The binder covers a patch of muconolactone Delta-isomerase, from Pseudomonadota, where two helices lie beside a loop bearing prolines, a histidine and a tryptophan. The binder is a nanobody (VHH), and it meets this surface with its three CDR loops and part of its framework.

Target sequence: MLFMVRIKVELPGDMEPAQVKALGDAEADRAIELVQAGRMRKVWRIVGERANFSIWEADSLEDFHADICSLPLHPWMTVDVTPMIEHPATQAYEDRVGPFPTI

Starting nanobody: QVQLQESGGGLVQAGGSLRLSCTTSGFTSDDYLISWFRQAPGEEREFVGAITVISDFPYYADSVKGRFTISRDNAKNTFYLQMNSLKTEDTAVYYCAAVESGKGSAKGYDYWGQGTQVTVSS

Structure prediction before any mutation:
Amino acid sequence: MLFMVRIKVELPGDMEPAQVKALGDAEADRAIELVQAGRMRKVWRIVGERANFSIWEADSLEDFHADICSLPLHPWMTVDVTPMIEHPATQAYEDRVGPFPTI
Amino acid sequence: QVQLQESGGGLVQAGGSLRLSCTTSGFTSDDYLISWFRQAPGEEREFVGAITVISDFPYYADSVKGRFTISRDNAKNTFYLQMNSLKTEDTAVYYCAAVESGKGSAKGYDYWGQGTQVTVSS
């Protein structure tokens, strides 16, 4: 199952710098694990915001929910999820032309 | 109705080990974060480490990384801070705190324990 995800992070203004650093390092570590497991497929910085767009893959809604909730920054996130399937045009291109161009 | 209670504090020699416990009650889901903080006299409260409950994923402040370990029991009621290779600068009152996902607050954490004293002697 594929998901387009938008994540925005808003930390409390009085969070101590050492905690902000520990959260950021742990978020990066957890994100690396999810990428290596094939669960986070791609992530982009939304320019000018502490936010991202990312593509996620999971075998179930429960696994996807657990993966999102495992992010150390999750208590301070706004998470928007759009479920996706392959568009018919992708299959039509591959049937008629060849492999779909990659980004 | 959420309650947190620390235990296991005490006096220990430098280089020694100690295990703190945080017993939790009153949570309605497993979608929360448990954190450990410490405060020495005359200092600001310092982040030590945390664990996400749903994924069982621990992380630590640089000052304790490799020496301290956070874990939980399978009954999901008790969280542990295993402190190894203790130094005199680890002397503080240790607190556990919790935040439920999506609630956020100006203070960062919704629930706090009363604290347990750890004293590391040379």

Residues are numbered sequentially along each chain, not by an antibody scheme. Every structure and binding outcome here comes from computation rather than experiment. Each design is made from the current lead and compared with it, beginning with the starting nanobody, and only improvements are carried forward.

## Design 1: G108W

G108, in the binder's CDR3, only grazes target P12. Per the model, G108W probably leaves recognition of the target intact. The tryptophan rests against target P75 and W76, but hydrogen bonds from binder S101 to target H74 and binder Y109 to target Q19 disappear. Gain and loss may cancel.

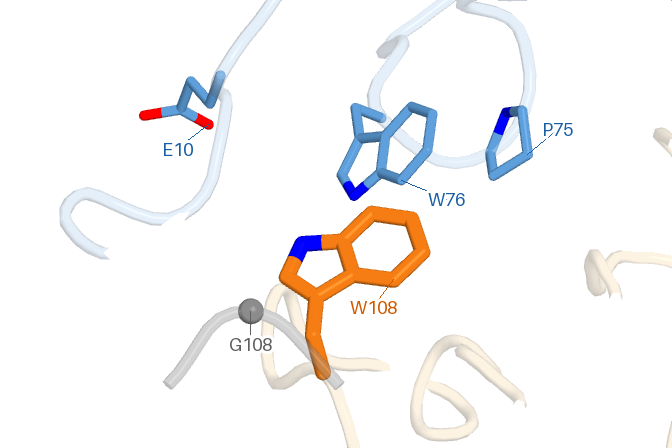
G108W near target E10, P75 and W76, with the old binder laid onto the new pose (old residue gray, new orange, target blue). In every panel, a dashed line is a polar contact in that particular model; the discussion ignores those that don't recur across predictions.

## Design 2: A106R

A106, also in CDR3, brushes target P12. The A106R variant's predicted engagement with the target likely fades. No reliable binding arrangement emerges, perhaps because a long, charged side chain fits poorly beside the nonpolar proline.

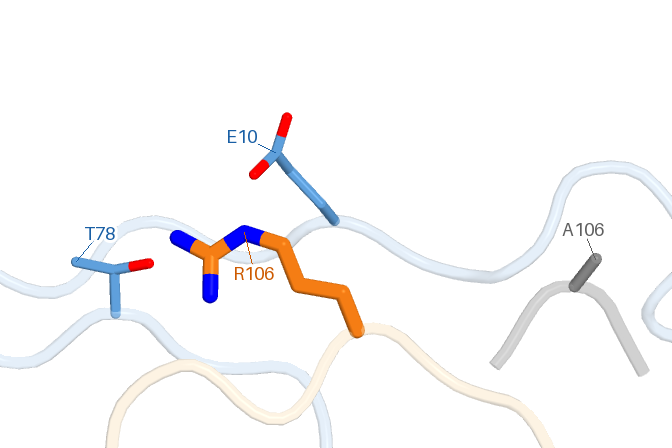
A106R laid onto the earlier pose, with target E10 and T78.

## Design 3: T52Y

T52 of CDR2 lightly contacts target C69, S70, L71 and P72. The T52Y variant's modelled grip is looser than before. Its placement is uncertain, but a site already bordering the target may lack room for an aromatic ring.

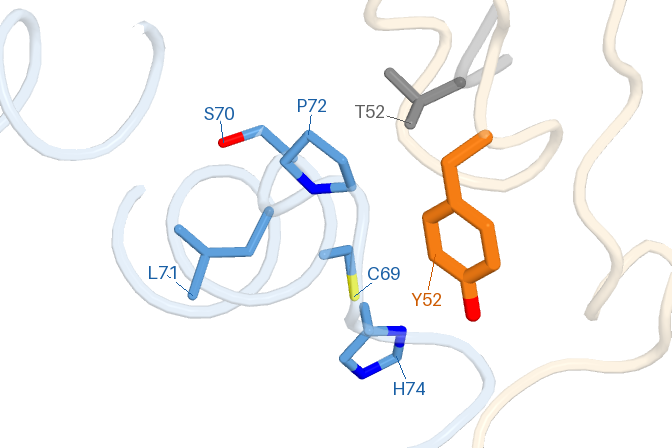
T52Y with target C69, S70, L71, P72 and H74.

## Design 4: G104V

G104 of CDR3 lies just within reach of target P75. G104V is predicted to be a large setback, and the model finds no dependable pose. Glycine allows backbone shapes that branched valine resists, so the replacement may distort the loop.

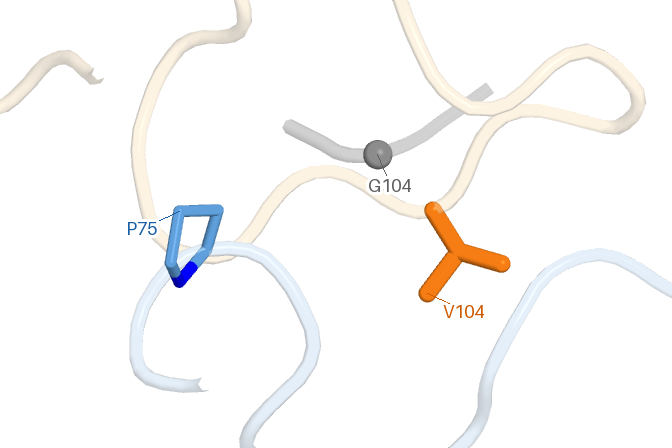
G104V beside target P75.

## Design 5: Y109S

Y109 of CDR3 hydrogen-bonds to target Q19 and leans on W76. Per the model, Y109S probably impairs recognition of the target. The resulting complex is poorly defined, though serine is presumably too short for either contact.

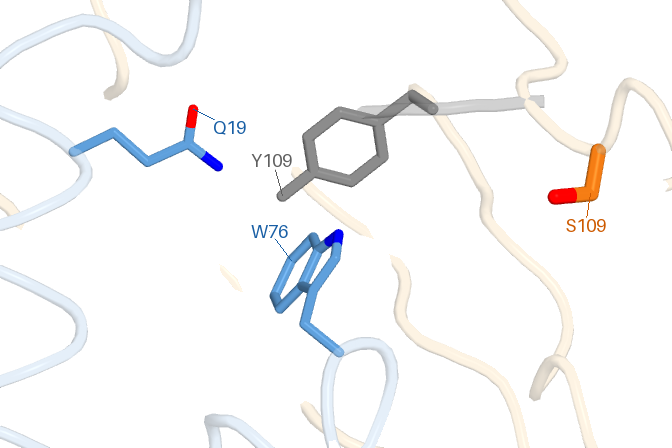
Y109S laid onto the earlier pose, with target Q19 and W76.

## Design 6: S55M and A106R

S55 of CDR2 sits against target S70, while binder A106 skims target P12. With S55M and A106R together, predicted engagement likely fades sharply, and no trustworthy pose remains. A106R alone does less harm, which suggests that methionine adds a penalty, although S55M is not tested separately.

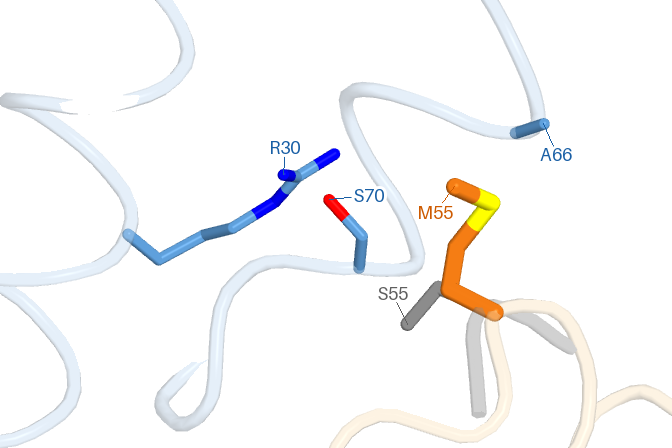
S55M with target R30, A66 and S70.

## Design 7: L33F

L33 of CDR1 nestles against target P75 and W76. The L33F variant's computed grip is looser than before. Its contacts cannot be assigned with confidence, but the larger, rigid ring may crowd the target's loop.

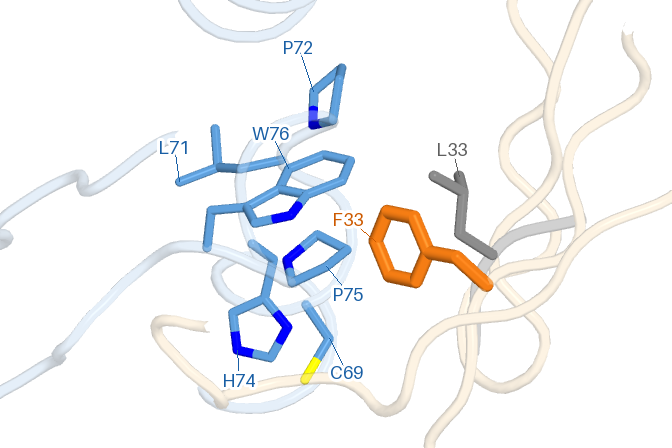
L33F with target residues including P72, H74, P75 and W76.

## Design 8: G104W

Tryptophan now replaces the CDR3 glycine that grazes target P75. G104W is likely a setback in the model, with no settled pose. The smaller valine fares worse, so losing glycine's backbone freedom seems a better explanation than bulk alone.

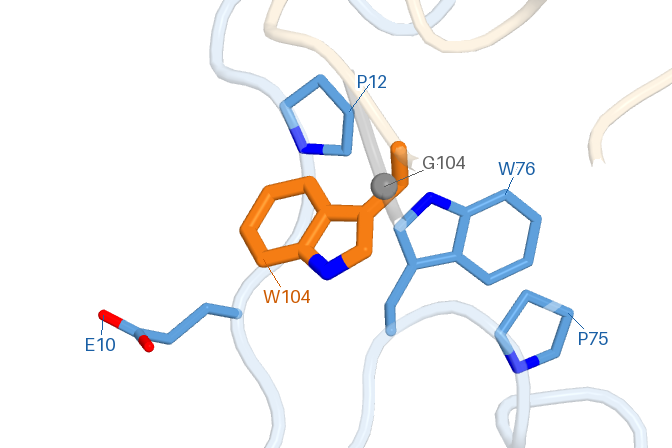
G104W with target E10, P12, P75 and W76.

## Design 9: Y59R

Y59 of CDR2 lies across target A22, L23 and A26 on a helix and P72 on the loop. Per the model, Y59R probably impairs recognition severely. The variant cannot be placed reliably. Charged, flexible arginine is plausibly a poor substitute for a flat ring on this nonpolar patch.

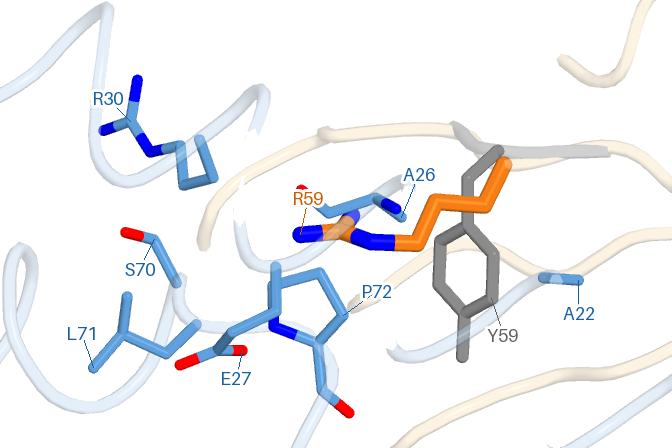
Y59R laid onto the earlier pose, with target residues including A22, A26, R30 and P72.

## Design 10: D30N

D30 of CDR1 makes no lasting contact with the target. The D30N variant's predicted engagement likely intensifies, and it becomes the current lead. Asparagine has no steady partner either, so contacts do not explain the gain. Removing a negative charge might act indirectly.

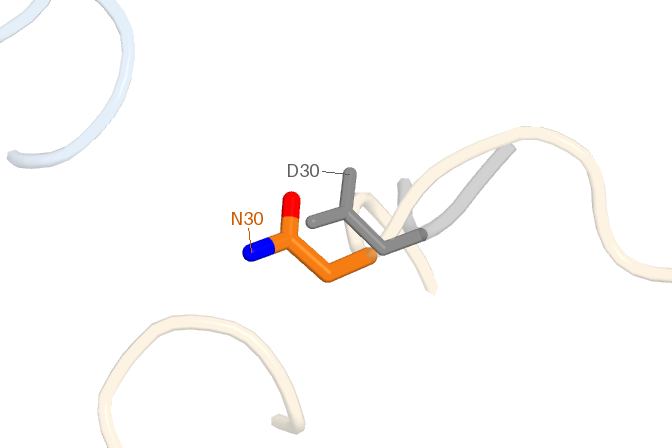
D30N, with no target residue close enough to draw.

## Design 11: F57Y

In the current lead, F57 of CDR2 spans target A26, D29, R30, E33 and P72. The F57Y variant's modelled grip is looser than before. Tyrosine hydrogen-bonds to the backbone of target R30 but gives up A26 and D29. Accommodating the hydroxyl may shift the ring, costing more than the bond returns.

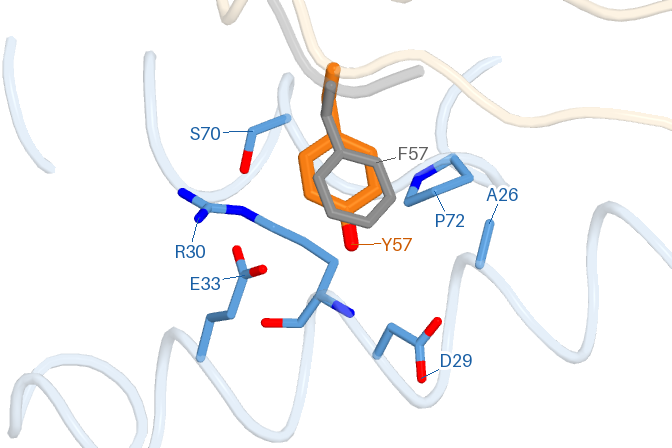
F57Y with target A26, D29, R30, E33, S70 and P72.

## Design 12: L33Q

Glutamine replaces the CDR1 leucine that touches target P75 and W76. L33Q is likely an improvement in the model, and it joins D30N in the current lead. Q33 keeps target P75, loses W76 and hydrogen-bonds to the backbone of P72. Elsewhere, binder D62 settles against target K21, and binder S55 leaves target S70. The gain plausibly comes from a slender amide reaching a backbone carbonyl, to which neither leucine's side chain nor phenylalanine's can bond.

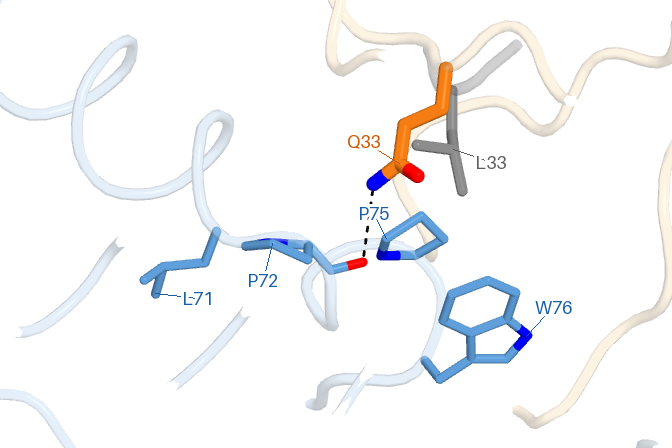
L33Q with target L71, P72, P75 and W76.

## Design 13: F57W

Binder F57 still covers target A26, D29, R30, E33 and P72. Per the model, F57W probably leaves recognition intact. Tryptophan keeps all these contacts and adds a hydrogen bond to E33, while binder T52 closes onto target S70. The extras bring no clear benefit, suggesting that the ring's coverage matters most.

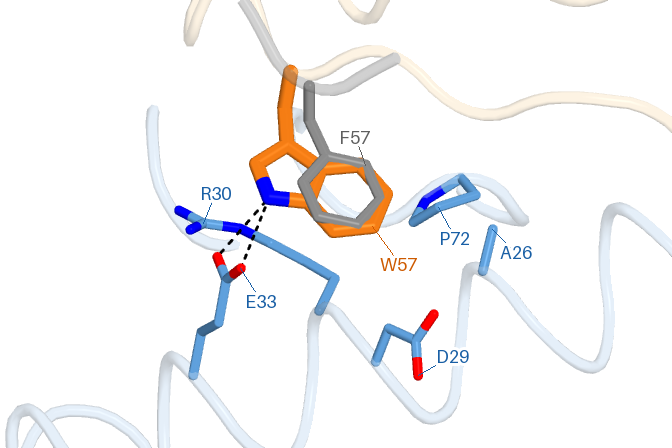
F57W with target A26, D29, R30, E33 and P72.

## Design 14: I54P

I54 of CDR2 rests on target A66, C69 and S70. The I54P variant's predicted engagement likely remains steady. Proline makes no stable contact, and binder D62 loses its packing against target K21. However, binder D31 and S55 now meet target C69 and S70, respectively, which may compensate.

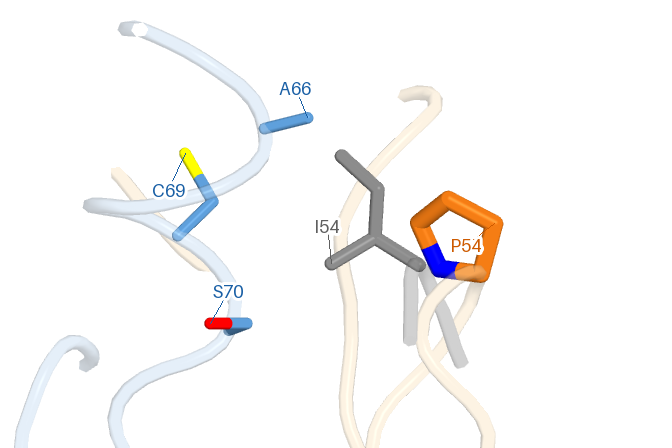
I54P with target A66, C69 and S70.

## Design 15: Y109T

Threonine replaces the CDR3 tyrosine that bonds to target Q19 and touches W76. The Y109T variant's computed grip is no tighter or looser than before. T109 has no steady contact, while binder D31 gains one with target C69. Since serine here is a setback in the starting nanobody, either threonine suits the loop better or the current lead depends less on this position.

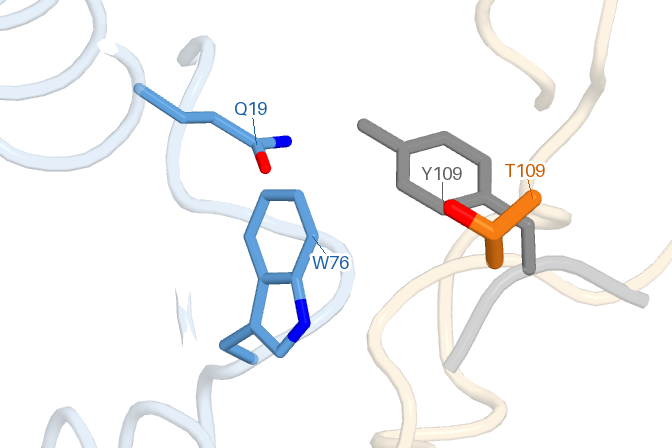
Y109T with target Q19 and W76.

## Design 16: F57L

Leucine replaces the CDR2 ring lying over target A26, D29, R30, E33 and P72. F57L is predicted to be a setback. Of those partners only R30 remains, and binder D62 no longer nestles against target K21. As with tyrosine, reduced coverage of the helix is the likely cost.

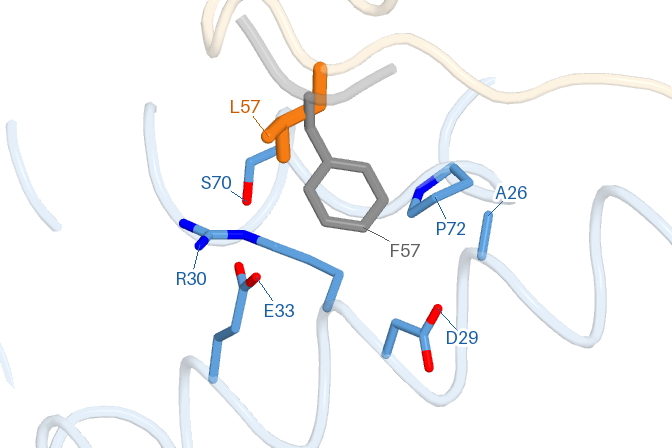
F57L with target A26, D29, R30, E33, S70 and P72.

## Design 17: T52V and V99I

T52 of CDR2 brushes target S70 and P72, and V99 of CDR3 sits on target P75 and W76. Per the model, T52V with V99I probably enhances recognition, and both enter the current lead. V52 now makes full contact with target S70 and P72, while I99 keeps the same partners. Valine trades threonine's hydroxyl for a methyl without tyrosine's bulk, and isoleucine adds a carbon. Either could improve the nonpolar fit, so neither gets the credit alone.

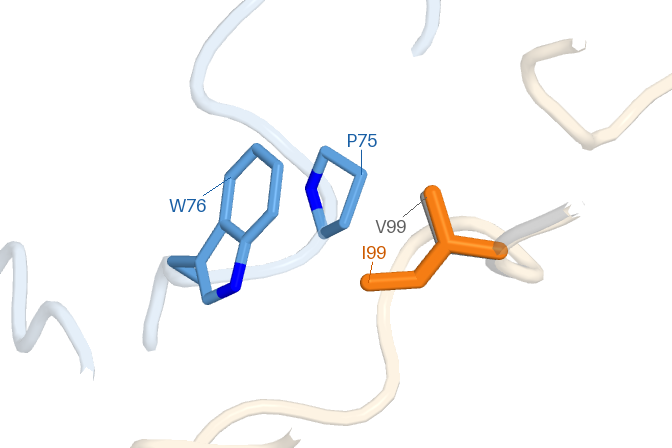
V99I with target P75 and W76.

## Design 18: D31T

D31 of CDR1 hydrogen-bonds to target H65. The D31T variant's predicted engagement likely remains steady, so D31 stays. Threonine only grazes target H65 and C69, but binder E46 is no longer near the like charge of target E16, which may offset the lost bond.

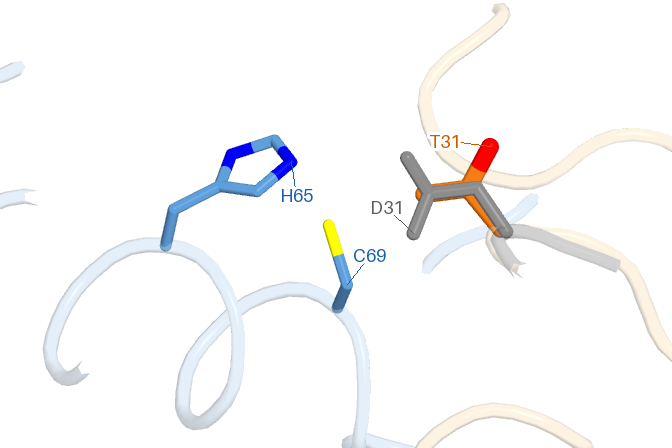
D31T with target H65 and C69.

## What the target asks of a binder

The best design overall carries D30N, L33Q, T52V and V99I. Its predicted binding is far better than the starting nanobody's, and its interface is modelled with confidence.

Final sequence: QVQLQESGGGLVQAGGSLRLSCTTSGFTSNDYQISWFRQAPGEEREFVGAIVVISDFPYYADSVKGRFTISRDNAKNTFYLQMNSLKTEDTAVYYCAAIESGKGSAKGYDYWGQGTQVTVSS

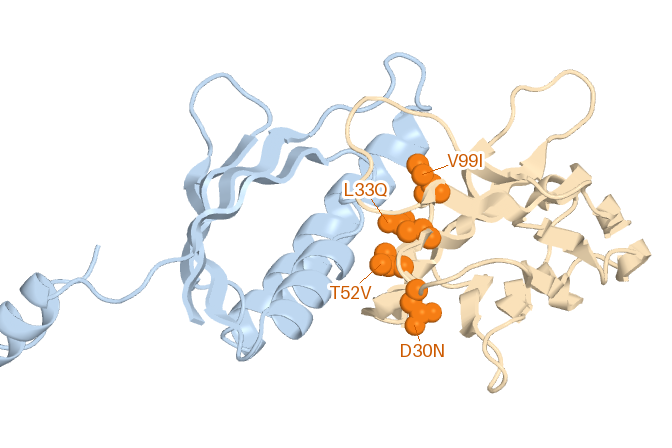
The whole final complex, with the target pale blue, the binder pale orange and side chains that differ from the start as orange spheres.

The predictions favor aromatic rings in CDR2 against the target helix that carries A22 through E33: tyrosine at binder position 59, and phenylalanine or tryptophan at 57. Around the target loop from P72 to W76, they favor glutamine at binder position 33 to bond with the backbone, along with the modest nonpolar pair V52 and I99. CDR3 also holds this loop through hydrogen bonds, from S101 and the G102 backbone to target H74, and from the K107 backbone to target W76. Framework residues F47 and D62 extend the interface, though no replacement tests them.

Binder positions 31, 54 and 108 each tolerate the replacement tried, and 109 gives mixed results. Away from the contacts, asparagine is preferred to aspartate at 30. The predictions argue against replacing binder G104, placing arginine at 59 or 106, putting aromatic rings at 33 or 52, or trading coverage at 57 for a hydrogen bond.